# Designing a minibinder against UPF0311 protein FP816_20790

The target is the bacterial UPF0311 protein FP816_20790: MESNPLPNEIHTEFVFEAKVGIGSTLVIGPSSRGKSQLIPITGGTFSGPNIQGTVVPGGADWQCTRPDGVMTICARYTLKTHDNALISVVNKGLVHMGKNPDGSPLVYVRTVPAFEAPVGPYDWLNKSIFLGTLTLAPPRDKQVIIRVYRVF

The starting binder is: SDEERKAFRALAKKMTSKGPVASNDGLSDDERLLVYFMGQFIRAELGGDLSEEKEKIIQRVVNGEATKEEAEEFFDIFFELKDKLRQ

In silico complex, binder last:
Amino acid sequence: MESNPLPNEIHTEFVFEAKVGIGSTLVIGPSSRGKSQLIPITGGTFSGPNIQGTVVPGGADWQCTRPDGVMTICARYTLKTHDNALISVVNKGLVHMGKNPDGSPLVYVRTVPAFEAPVGPYDWLNKSIFLGTLTLAPPRDKQVIIRVYRVF
Amino acid sequence: SDEERKAFRALAKKMTSKGPVASNDGLSDDERLLVYFMGQFIRAELGGDLSEEKEKIIQRVVNGEATKEEAEEFFDIFFELKDKLRQ
């Protein structure tokens, strides 16, 4: 006997992919919060079905490794849409390294980006929860690929 | 844990088993991401003790441009630092 579907199940839909340029890591080292470092954001592009544009240079990702070895990330930057809207981003996440049940090495990277978009065509960014993933952009490991999904 | 070490050693062997260059060409996207965050871990753990020489090694390994010897050193440093966290 199959159970009925649960009401209010979570679904996600792809929103955009960003290719984010990163600079050299600036190591802060041990601090009151943990072992910290800063990664400059040097620019980039983003594109999706309903939004596209560029990443404004000058943001950064603040990374902090907790005593338990989990790294928190907090990237702060601005997107500029093709029609010149400026959208603030704070993308917080967790990174940890370990082992999958099958014995292969694990890297866990998941984020929860929060947006502040101006009144206008991108206001839907202000009205949803989003989730994100991160990979490296080929052929160089000098860019990261961020994919953002809207939660329904 | 010893099981995590074994998993990372398998990755190290995969990267260093071919020729003099430790290439990332045969790694999955997740494996490349893991190597990148291993580099971030080393940077964070060494802090002010991170030499320019070690920084260059990290950059070359992450970019798939390291020599086999540089890649082996990268993994040795990573394991050494992980062992210190267990103390």

Every structure and binding outcome here is a computational prediction, and none comes from an assay.

Trial 1. Problem: The starting binder is our first parent sequence. Its Phe8 rests on target Pro105, Leu34 on Met97, Pro105 and Val107, and Ala44 meets Lys35 and Gln37. Do F8P, L34P and A44S together send predicted binding up, down or flat? Solution: Far down, so the parent sequence stays. Pro8 has no steady contact, Pro34 loses target Met97, and Ser44 only grazes the target. Prolines probably distort both helices, though no replacement can be blamed individually.

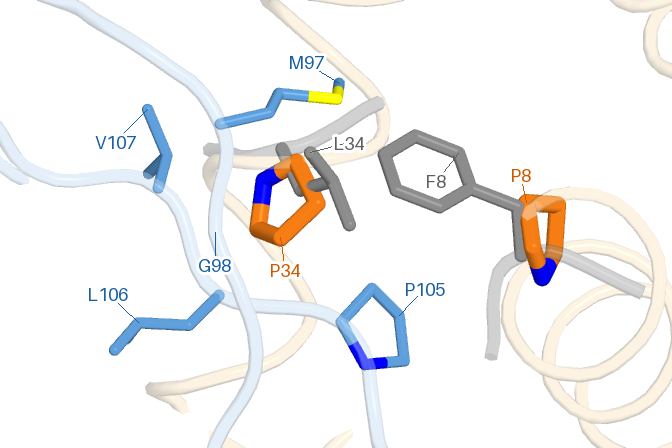
L34P and F8P near target Met97, Pro105 and Val107, with old side chains gray, new ones orange and target residues blue. In every panel, a dashed line is a polar contact in that particular model; the text counts only contacts that most of the models share.

Trial 2. Problem: Binder Met38, in helix 2, only brushes target Met97. Would M38H strengthen the modelled grip? Solution: No, it weakens it greatly and is dropped. His38 does pack against target Met97, but helix 1 loses contacts with target Gly98 and Lys99. A rigid, polar ring may fit this greasy spot poorly.

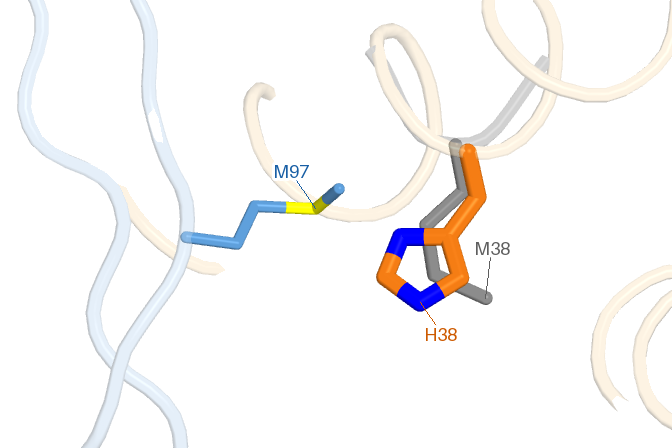
M38H beside target Met97.

Trial 3. Problem: Binder Glu45, in helix 2, forms a salt bridge with target Lys35. Would you expect E45Q to destabilise the complex? Solution: No, the complex is predicted to be more stable, and this becomes the parent sequence. Gln45 hydrogen-bonds to the same lysine, while binder Leu85 gains contact with target Pro67. A neutral amide may keep the polar pairing while being easier to strip of water.

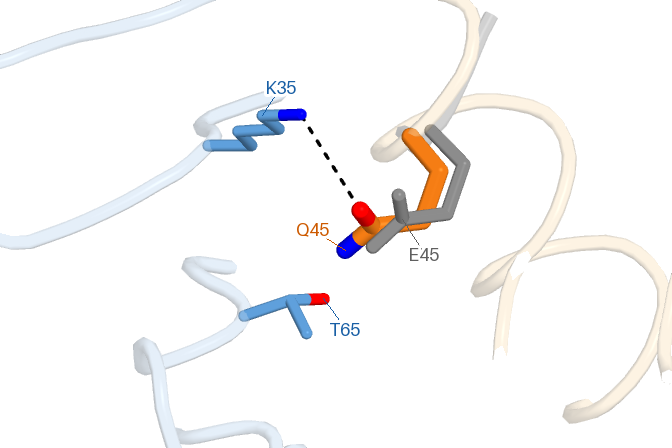
E45Q with target Lys35 and Thr65.

Trial 4. Problem: Binder Glu4 touches target Gly98, while Leu34 and, faintly, Met38 meet the patch around target Met97. With E4R, L34A and M38T, is computed binding up, down or flat? Solution: Down, and the parent sequence stands. Arg4 hydrogen-bonds to the backbone of target Met97, but Ala34 and Thr38 hardly reach the target. The smaller side chains plausibly leave this hydrophobic patch underfilled.

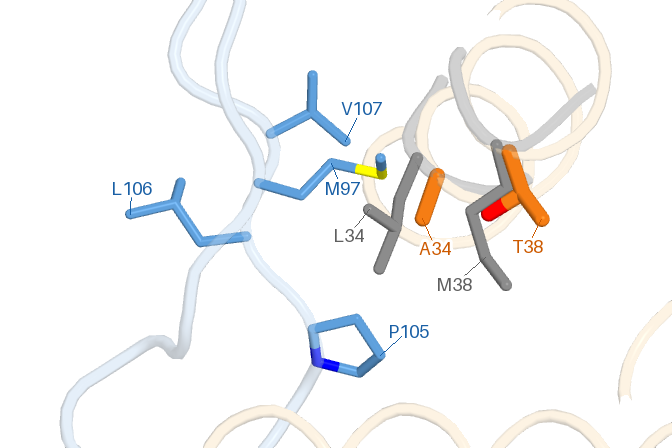
L34A and M38T near target Met97, Pro105 and Val107.

Trial 5. Problem: Binder Arg43, in helix 2, lies against target Thr25. Would R43S tighten the predicted hold? Solution: No, it stays roughly where it was, and Arg43 is kept. Ser43 just skims target Val27 and Gln37, suggesting that the long side chain contributes little.

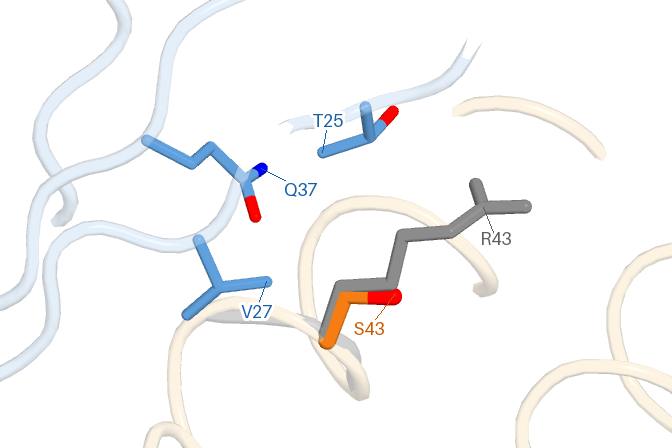
R43S with target Thr25, Val27 and Gln37.

Trial 6. Problem: Binder Phe8, in helix 1, sits on target Pro105. Would you expect F8M to destabilise the complex? Solution: No, predicted stability is about the same, and Phe8 stays. Met8 settles on target Met97 and Gly98 instead, apparently trading one nonpolar contact for another.

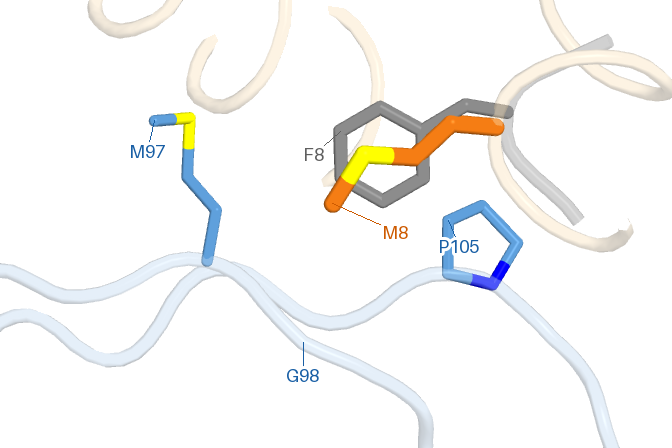
F8M near target Met97, Gly98 and Pro105.

Trial 7. Problem: Binder Asn63, in helix 3, hydrogen-bonds to target Asp141 and the backbone of Arg140. Does N63Q move modelled binding up, down or nowhere? Solution: Nowhere much, so it is not kept. Gln63 gives up both bonds and leans on target Arg140, which gains a salt bridge with binder Glu65. These polar contacts seem interchangeable.

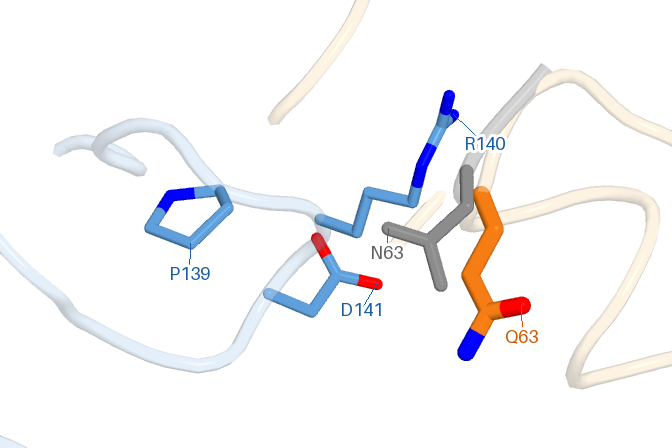
N63Q beside target Pro139, Arg140 and Asp141.

Trial 8. Problem: In helix 2, binder Asp29 has no steady contact, while Leu33 packs against target Val107, Val109 and Leu134 through Leu136. Binder Asn63 bonds to target Arg140 and Asp141. Would D29E, L33A and N63D strengthen the grip? Solution: Yes, predicted binding improves, and all three enter the parent sequence. Glu29 hydrogen-bonds to target Thr135, touches Ile145 and forms a salt bridge with Arg147. Asp63 pairs with target Lys142, and Ala33 retains only Thr135. Better charge matching may outweigh the lost packing, or alanine may let the helix reseat, but the credit cannot be divided.

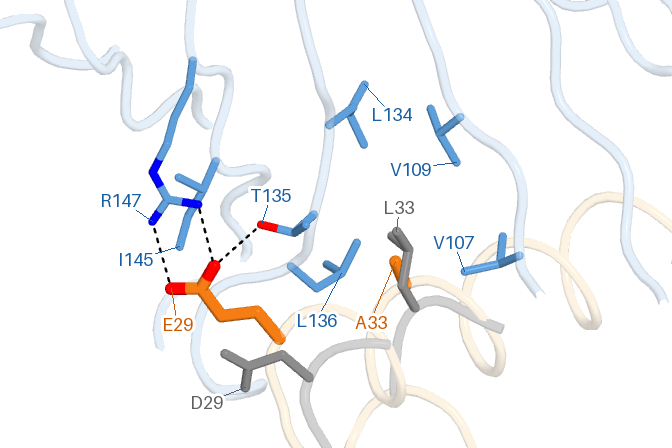
L33A and D29E near target Val107, Thr135, Ile145 and Arg147.

Trial 9. Problem: Binder Phe8 still contacts target Pro105. Would you expect F8Y to make the complex less stable? Solution: No, computed stability hardly changes, and Phe8 remains. Tyr8 keeps that contact and hydrogen-bonds to the backbone of target Gly98 and Leu106. Those bonds may merely replace ones made with water.

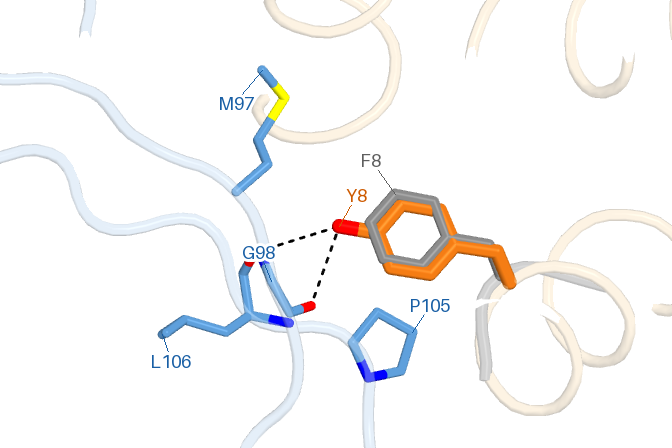
F8Y with target Gly98, Pro105 and Leu106.

Trial 10. Problem: Binder Arg32 lies along target Leu136, Ala137 and Pro138, Arg43 touches Thr25, and Val62 grazes Pro139. With R32V, R43L and V62E, is predicted binding up, down or flat? Solution: Sharply down, and all are discarded. Val32 scarcely reaches target Leu136, while Leu43 and Glu62 keep the old contacts. Binder Glu29 also loses its hydrogen bond to target Thr135. Shortening Arg32 is a likely cause, though it is not tested alone.

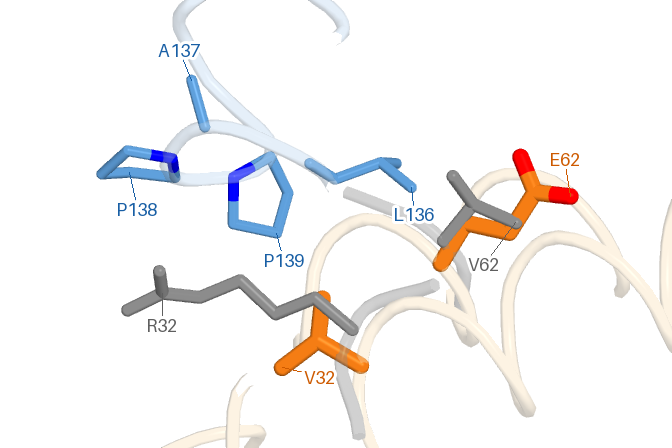
R32V and V62E near target Leu136 through Pro139.

Trial 11. Problem: Binder Glu29 pairs with target Arg147, Asp30 brushes Val107 and Thr135, and Ala44 makes a backbone-mediated hydrogen bond with Gln37. Would E29L, D30F and A44K strengthen the hold? Solution: No, it is predicted to be far weaker, so the parent sequence stays. No reliable binding arrangement emerges, leaving no contacts to inspect. Leucine cannot form the salt bridge, and the two larger side chains may crowd the interface.

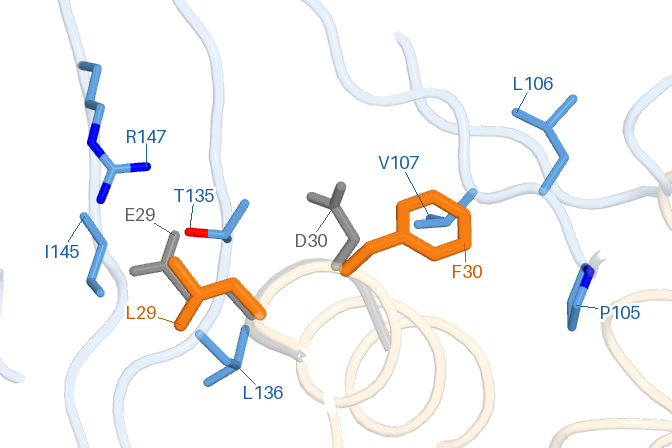
E29L and D30F, laid onto the parent's pose, near target Val107, Thr135 and Arg147.

Trial 12. Problem: Binder Arg5, in helix 1, makes no steady target contact. Would you expect R5K to destabilise the complex? Solution: No, modelled stability is essentially unchanged, and Arg5 stays. Lys5 keeps the charge and likewise has no lasting partner on the target.

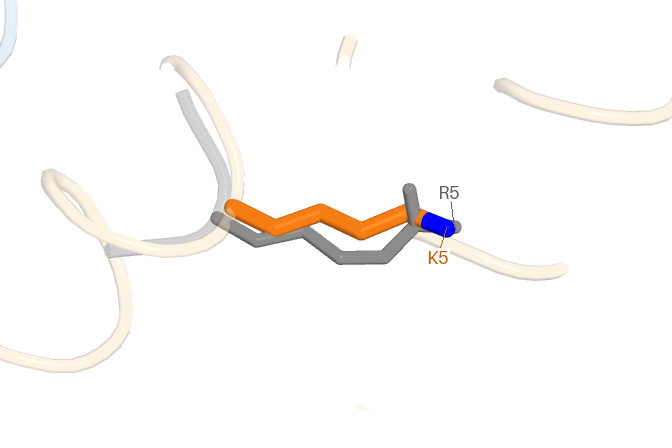
R5K, with no target residue close enough to draw.

Trial 13. Problem: Binder Phe78, in helix 4, packs against target Met97. Does F78Y leave predicted binding up, down or flat? Solution: Flat, so Phe78 is retained. Tyr78 keeps the contact, although binder Met38 and Phe41 lose theirs with the same methionine. Either ring seems adequate.

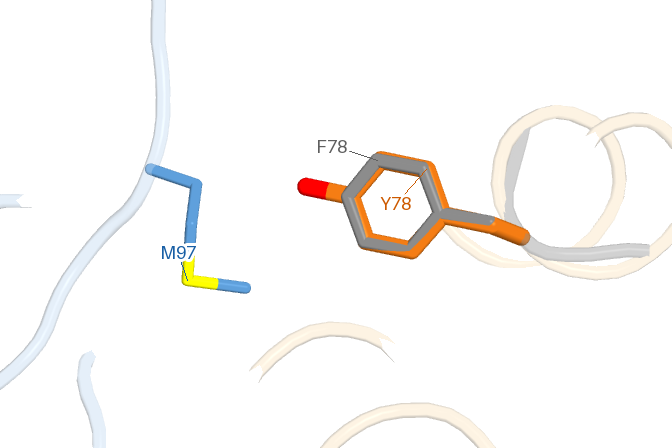
F78Y beside target Met97.

Trial 14. Problem: Binder Asn24, in a loop, touches target Pro139. Would N24L strengthen the grip? Solution: Yes, computed binding improves, giving a new parent sequence. Leu24 touches the same proline, so no new partner explains the gain. A nonpolar side chain probably suits the proline ring better than an amide does.

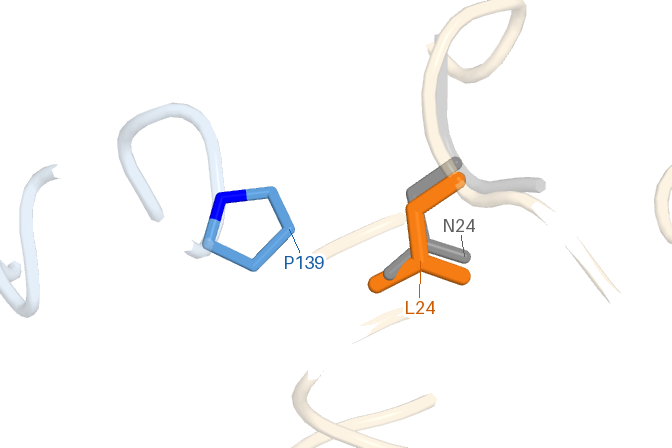
N24L beside target Pro139.

Trial 15. Problem: Binder Leu34 covers target Met97, Pro105 and Val107. Would you expect L34M to destabilise the complex? Solution: No, predicted stability holds about level, and Leu34 stays. Met34 loses target Met97 but still covers Pro105 and Val107, so a similarly sized hydrophobic residue appears sufficient.

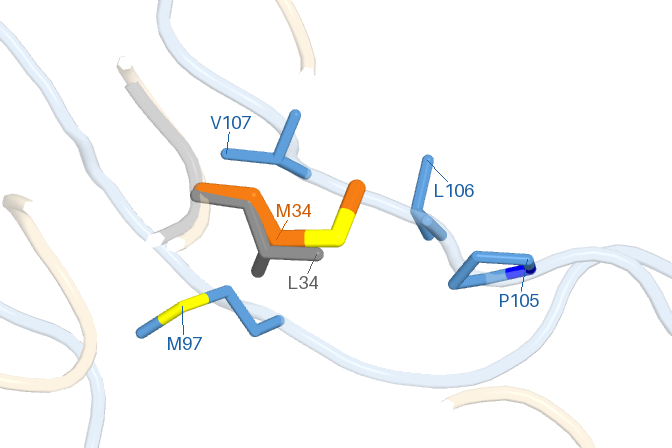
L34M with target Met97, Pro105 and Val107.

Trial 16. Problem: Binder Asp30 skims target Val107 and Thr135, Ala33 rests on Thr135, and Phe78 on Met97. Do D30V, A33Y and F78S send modelled binding up, down or flat? Solution: Far down, and the variant is dropped. The binder has no trustworthy placement on the target. Tyrosine may overfill position 33, and serine removes a packing ring, but neither explanation is isolated.

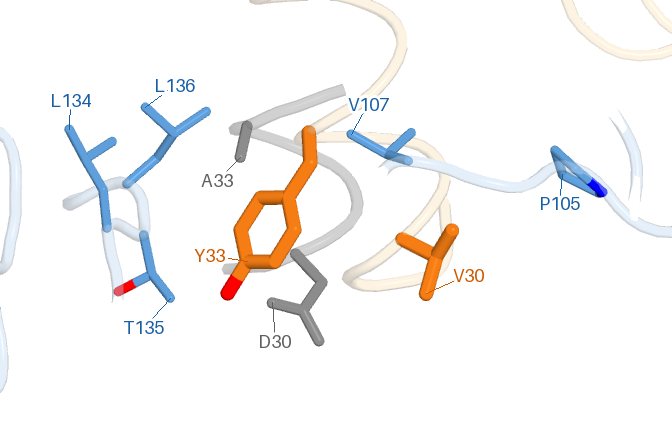
A33Y and D30V near target Val107, Leu134 and Thr135.

The best design comes from trial 14 and carries N24L, D29E, L33A, E45Q and N63D. It is predicted to bind far better than the start, with a confidently modelled interface: SDEERKAFRALAKKMTSKGPVASLDGLSEDERALVYFMGQFIRAQLGGDLSEEKEKIIQRVVDGEATKEEAEEFFDIFFELKDKLRQ

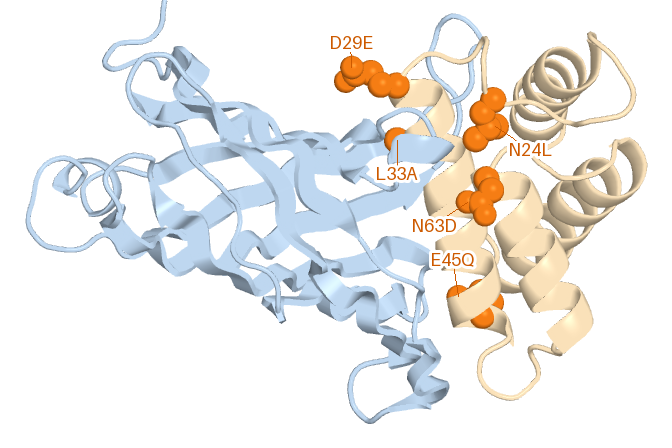
The final complex, with the target pale blue, the binder pale orange and the changed side chains as orange spheres.

The predictions favor a hydrophobic centre carried by helix 2. Binder Phe37 covers target Met71, Val95, Met97, Val107, Val109 and Leu134, Tyr36 meets Ile22 and Leu136, and Gln40 hydrogen-bonds to Thr25, Gln37 and Gln63, although these three binder positions are never varied. Around target Met97 and Pro105, the favored binder residues are leucine or methionine at 34, methionine at 38 and an aromatic ring at 78.

Around that centre, the predictions favor leucine at binder position 24 against target Pro139 and glutamine at 45 facing target Lys35. Binder Glu29 and Asp63, opposite target Arg147 and Lys142, are favored as a set with the small Ala33, and Arg32 looks worth keeping along target Leu136 through Pro138. Binder positions 5, 8 and 43 tolerate some change. The models argue against histidine at binder position 38 and, less certainly because those replacements come in groups, against helix prolines, shrinking 32 or 34, and bulky rings at 30 or 33.